Student: The target is a putative flavin-nucleotide-binding protein from Halobacteria, or perhaps one domain of it: MTDTWYGHTMAADEIAEFLNEQATGVLCLSKDRRAYGIPMSFAYDADEERAIMDLGFADDSKKREFLETTDEVCLTVYEWDGPHDWTSVVLSGSFEPLSESDVDDDLEAWYYRVAKDIDVSAGDVDLEWYELRAAELSGVALSE

The starting design is a 64-residue minibinder: SRYDELSEESIEKIVQQVRHKVRVLFKYEYGGLSDEEIDELADEYMATPEGKAEVEYAVWKALL

This is the structural model for those sequences.
Amino acid sequence: MTDTWYGHTMAADEIAEFLNEQATGVLCLSKDRRAYGIPMSFAYDADEERAIMDLGFADDSKKREFLETTDEVCLTVYEWDGPHDWTSVVLSGSFEPLSESDVDDDLEAWYYRVAKDIDVSAGDVDLEWYELRAAELSGVALSE
Amino acid sequence: SRYDELSEESIEKIVQQVRHKVRVLFKYEYGGLSDEEIDELADEYMATPEGKAEVEYAVWKALL
């Protein structure tokens, strides 16, 4: 693979490996032309091309306020070890809640094994499962 | 401290959510143990410095 000054385009399995090794990134939301980026842990399901997240919402949640008006979200995952050694993956698409029937015990256990932390609820709201289904997925890496 | 923004009841809910994750991971790792044995392992972990640090981190995350 030939390096360029913008790196190389990552193959699908390379992207999946990186996403699950990192397992945290920035979820980008929007409301009325305002951006809100939040750190999120996730597990990437390569077979379904989706990132699974377990979201917690405090009372008066800004996260929920922005989610309710965001049609398409973006998840960006980046590792930098210098100008000659970095990886950038961007995943965007629909972000939808999952039902209890969509999240069985095996999926939950797999999620906790992959994701680096959990997002939790304060107050009266339980955790809610979400999937980000990739409409666009790109990865670029440079390693010299 | 942002801890002051959460009631004791909210903190306890967070503790139980972290404990639930810990239980799930122990059940995966030690599939032959009973639910009571898994509960004992989870309670022991939650009392360690590592378990307490996970709760503190989860509290910080909940306020984002």

Where do they meet?

Tutor: The binder's first and third helices lie against a helical patch of the target, including E108, Y112 and R113, and the loop from D117 to L127. Every residue numbered above 64 is the target's. All structures and binding effects here are computed from models, not measured.

Student: The first round is E5Q/Y28S. E5, in the opening loop, has no steady partner, while Y28, on the first helix, rests against R113. What happens?

Tutor: Predicted binding is stronger, and both substitutions are kept. S28 hydrogen-bonds to R113, while Q5 still makes no lasting contact. A small hydroxyl may suit that arginine better than a ring, though the two substitutions aren't tested separately.

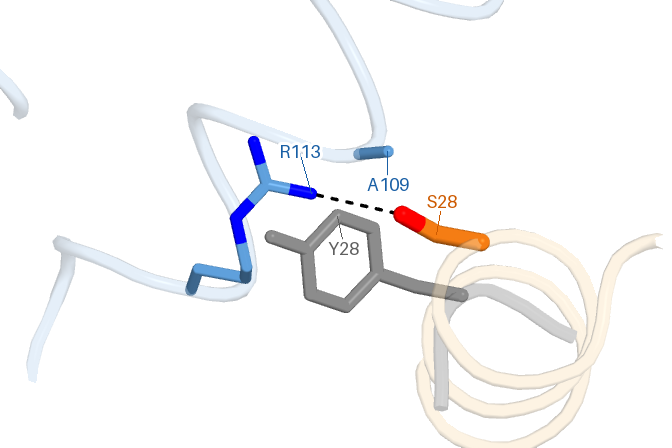
Y28S is shown near A109 and R113, with the old side chain gray, the new one orange and target residues blue. Throughout, dashed lines are the polar contacts of just the one model drawn; some don't hold up in repeat predictions, and the text doesn't count them.

Student: What about S10D/A62S? S10, on the first helix, hydrogen-bonds to the backbone of A122, and A62, on the third, grazes V120 and A122.

Tutor: Predicted affinity is lower than for the best design so far. D10 touches A122 without that bond, S62 meets V120, and several neighbouring backbone hydrogen bonds disappear. Perhaps aspartate fits poorly because it cannot donate a hydrogen bond as serine does.

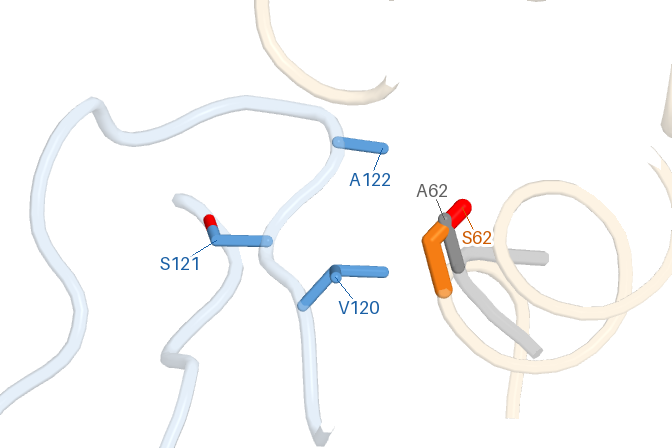
A62S is shown beside target residues V120, S121 and A122.

Student: And A62S within Q17F/A62S? Q17, on the first helix, touches V120 and L127 and hydrogen-bonds to the backbone of S121.

Tutor: The pair is inferior by the score. The binder can't be placed reliably, so no contacts explain why.

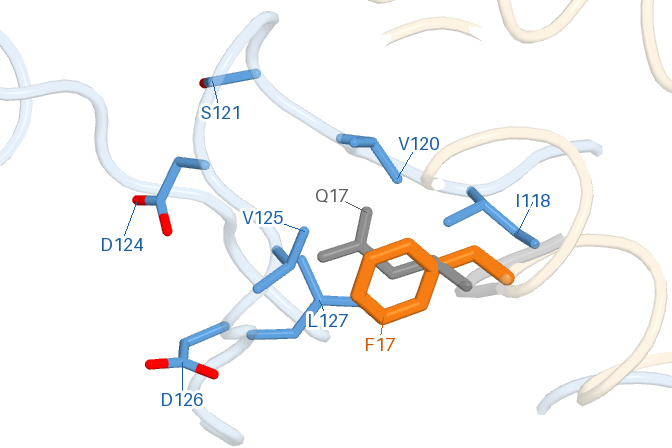
Q17F appears by the target loop, including V120, S121 and L127.

Student: Next is K13M/S28W. K13, on the first helix, forms a salt bridge with D126 and bonds to the backbone of G123 and V125. S28 bonds to R113.

Tutor: Predicted binding is much weaker, and the binder's position is uncertain. Methionine cannot make lysine's polar links, and tryptophan may crowd R113. Either could be responsible.

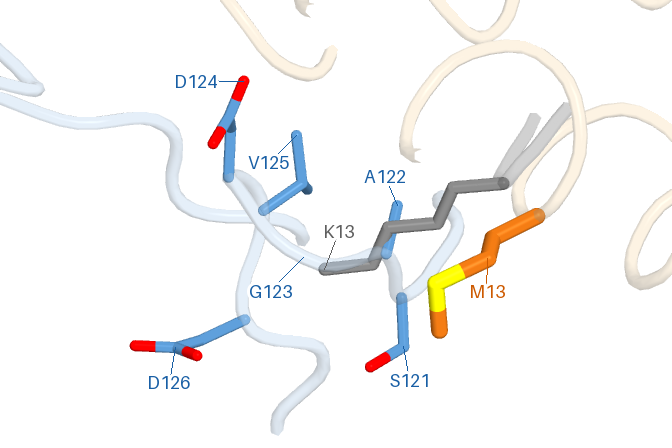
K13M is drawn with target residues S121 through D126.

Student: How does K21I/A58W fare? K21, on the first helix, lies against Y112 and I118, and A58, on the third, just reaches V120.

Tutor: The modelled interface deteriorates sharply, leaving no dependable arrangement. Branched isoleucine may lack lysine's reach, or tryptophan may be too large.

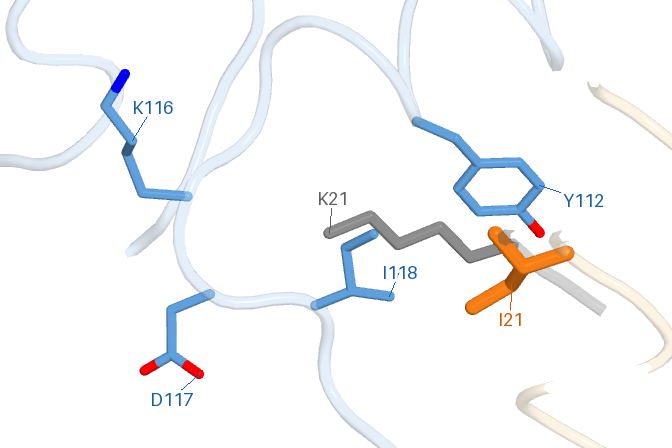
K21I is shown near target residues Y112 and I118.

Student: Then Q17D/L25I? Q17 has its loop contacts, and L25, on the first helix, leans on Y112 and R113.

Tutor: Predicted affinity is far lower. Without a trustworthy placement, I can only suggest that aspartate is too short and charged beside V120 and L127, or that isoleucine's shape fits less well than leucine's.

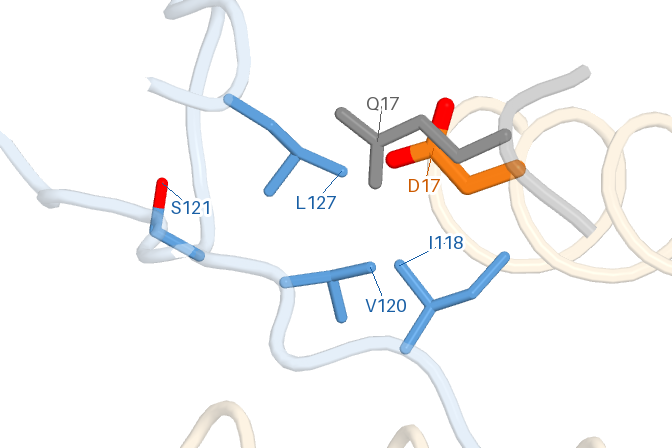
Q17D appears among target residues I118, V120, S121 and L127.

Student: H20F/K21V changes neighbours on the first helix that both touch Y112. H20 also hydrogen-bonds to E108.

Tutor: This is predicted to diminish binding greatly, and the geometry is unresolved. Phenylalanine cannot keep the bond to E108, and valine is much shorter than lysine, so both may contribute.

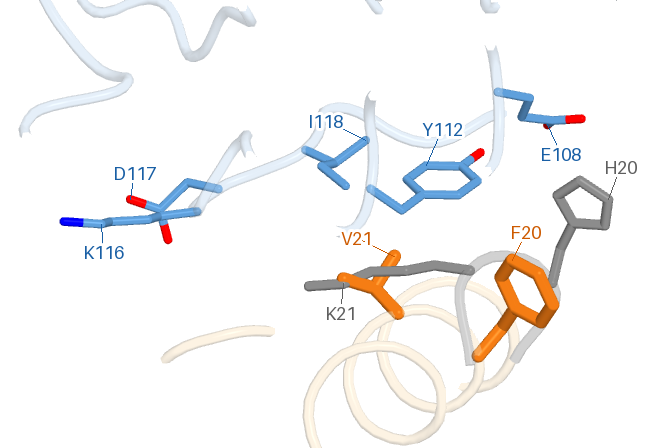
H20F and K21V are shown with target residues including E108, Y112 and I118.

Student: What of S10V/V24G? S10 bonds to A122, and V24, on the first helix, nestles among E108, A109 and Y112.

Tutor: It is far inferior by the score, with no clear docking position. Valine removes a hydroxyl, while glycine removes a nonpolar side chain and may loosen the helix.

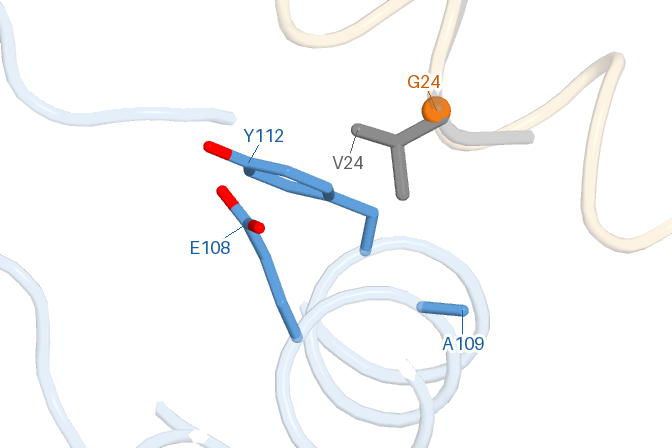
V24G, laid onto the earlier design's pose, is shown by target residues E108, A109 and Y112.

Student: And K21Q/Y57F? K21 contacts Y112 and I118, while Y57, on the third helix, rests against D117.

Tutor: Predicted binding is much weaker, and again the placement is doubtful. Losing lysine's charge or tyrosine's hydroxyl near the acidic D117 might matter.

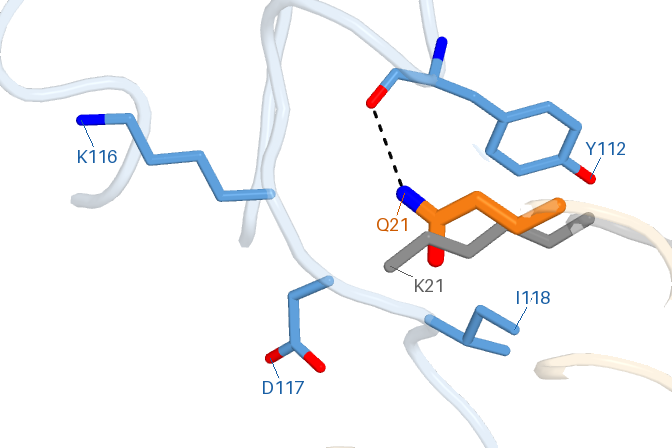
K21Q is drawn near target residues Y112, D117 and I118.

Student: What does K21Y do alone, at that same spot beside Y112 and I118?

Tutor: The modelled interface deteriorates. Tyrosine keeps those partners and adds hydrogen bonds to the backbone of K116 and D117, but S28 loses R113, V24 loses E108 and Q17 loses L127. Accommodating the ring may cost more than it gains.

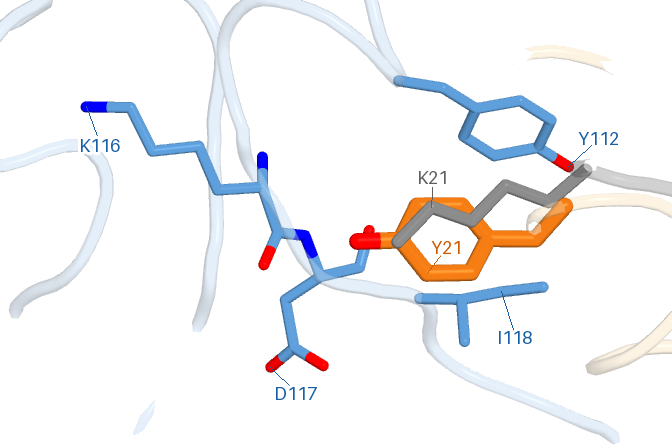
K21Y appears with target residues Y112, K116, D117 and I118.

Student: Next is Q17F/A58I. Q17 touches V120 and L127 and bonds to S121, and A58 grazes V120.

Tutor: Predicted affinity is far higher, making this the best design so far. The binder shifts, with F17 settling against I118, V125 and L127, and I58 against I118. Binder K27 also gains a salt bridge with D105. The new side chains probably form a shared hydrophobic cluster with the loop, which could explain why F17 fared differently alongside A58.

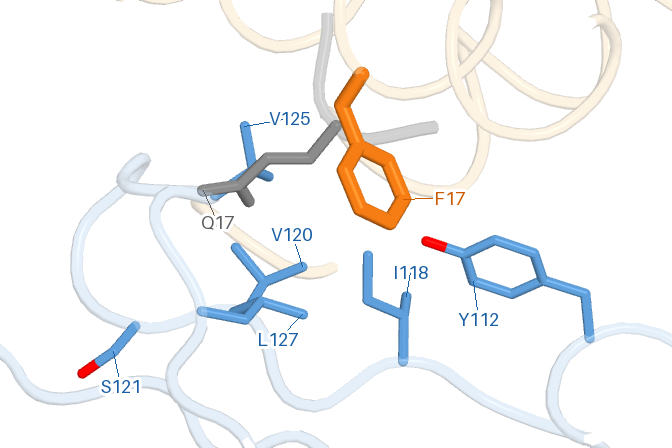
Q17F is shown among target residues including I118, V125 and L127.

Student: On that background, what about A62S alone? A62 now touches G123.

Tutor: It is predicted to boost binding and is carried forward. S62 contacts V120 and S121, hydrogen-bonds to the backbone of G123, and makes a backbone-to-backbone bond with A122. It likely helps secure the loop. This design differs from the earlier Q17F/A62S variant only by A58I, so isoleucine matters in this combination.

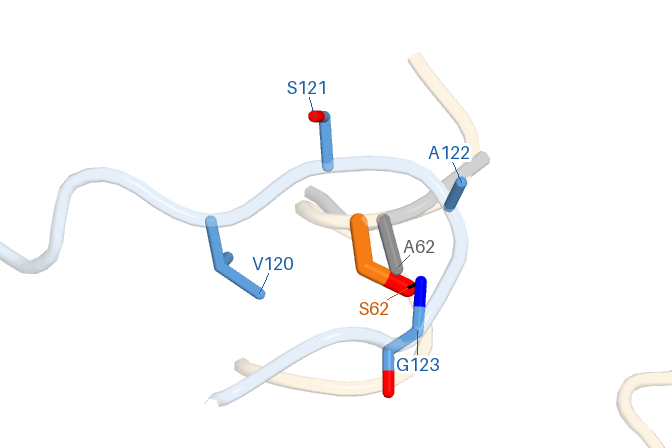
A62S is drawn beside target residues V120 through G123.

Student: And K21R, with K21 now resting on Y112?

Tutor: Predicted binding is weaker. Arginine rests on Y112 too, so the contacts don't explain the difference.

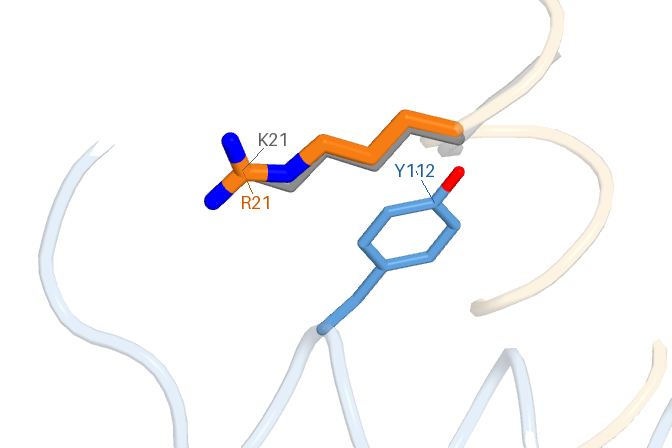
K21R appears next to target residue Y112.

Student: How about L6I/S62V? L6, in the opening loop, touches G123, and S62 bonds to A122 and G123.

Tutor: The pair is inferior by the score. I6 has no steady contact, and V62 touches V120 and G123 without those hydrogen bonds. Both substitutions plausibly loosen the hold on the loop.

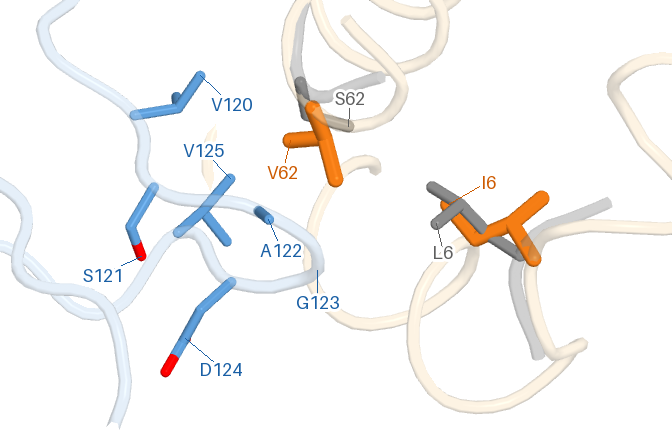
L6I and S62V are shown along target residues V120 through V125.

Student: Then S28M/Y57R? S28 hydrogen-bonds to R113, and Y57 now both touches and hydrogen-bonds to D117.

Tutor: Predicted affinity is much lower. M28 meets A109 instead of R113, and although R57 forms a salt bridge with D117, binder K61 loses its bond to the backbone of I118. The new charge pair apparently cannot offset the losses.

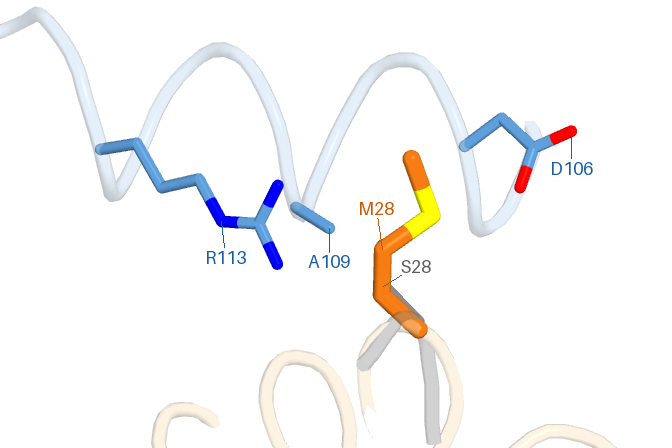
S28M is drawn near target residues D106, A109 and R113.

Student: What happens with K13H/K61Q? K13 forms a salt bridge with D126. K61, on the third helix, forms one with D117, touches V120 and bonds to I118.

Tutor: The modelled interface deteriorates greatly. H13 lies against V125, Q61 only brushes I118, and S62 loses its hydrogen bonds. Removing both salt bridges is a likely cause, though their shares can't be separated.

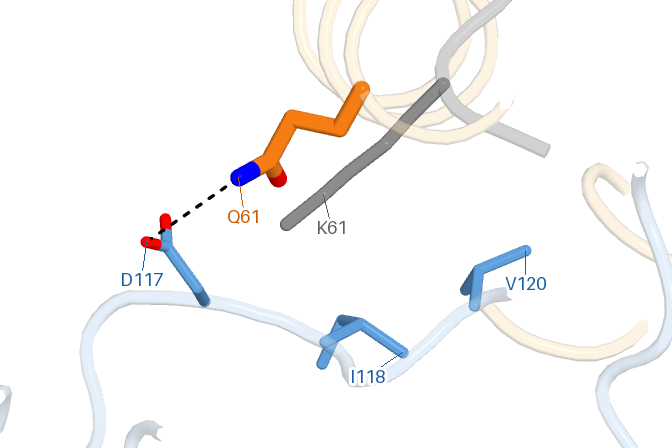
K61Q appears with target residues D117, I118 and V120.

Student: And I14N? I14, on the first helix, only skims G123 and V125.

Tutor: Predicted binding is far weaker. N14 still skims V125, but L6 loses G123, I58 loses V120, and the contacts of S62 rearrange. Isoleucine may support the surrounding hydrophobic packing in a way polar asparagine cannot.

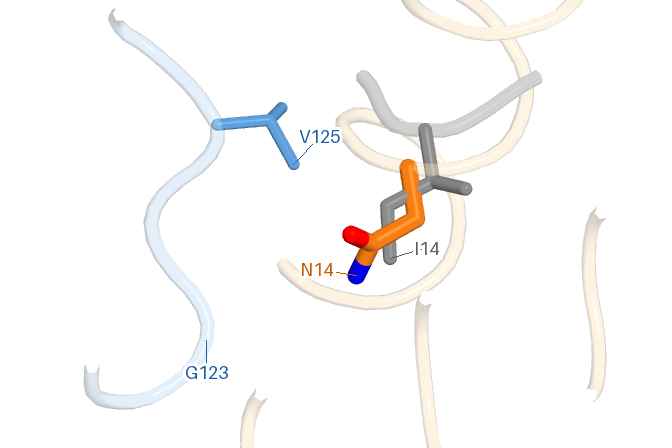
I14N is shown by target residues G123 and V125.

Student: Which design comes out best overall?

Tutor: The one carrying E5Q/Q17F/Y28S/A58I/A62S, whose predicted binding is far stronger than the starting design's: SRYDQLSEESIEKIVQFVRHKVRVLFKSEYGGLSDEEIDELADEYMATPEGKAEVEYIVWKSLL

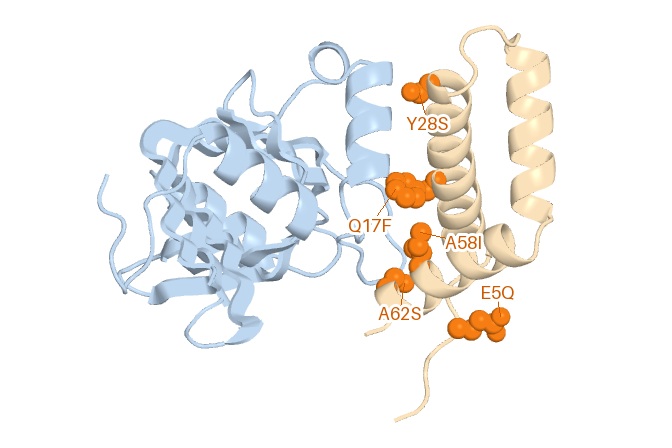
The final complex shows the target in pale blue and the binder in pale orange, with side chains changed from the start as orange spheres.

Student: So what does this target want from a binder?

Tutor: The predictions favor a hydrophobic centre, with aromatic F17 and aliphatic I58 together covering the target's I118, V120, V125 and L127, and nonpolar I14 alongside. Against the target's helical patch, they favor keeping V24, L25 and K21, since every variant replacing that lysine scores lower.

Around this centre, they favor small hydroxyls at binder positions 28 and 62, for R113 and the loop backbone, the latter once F17 and I58 are present. The best model also pairs K13, K27 and K61 with the target's D126, D105 and D117, and has H20 and Y57 hydrogen-bonding to E108 and D117.

They argue against asparagine at 14 and, less directly because the substitutions came in pairs, against aspartate at 10 or 17, glycine at 24, bulky residues at 28, tryptophan at 58 and removing the lysines at 13 and 61. They also suggest judging each substitution with its neighbours, since one that loses in one combination can belong to the best design in another.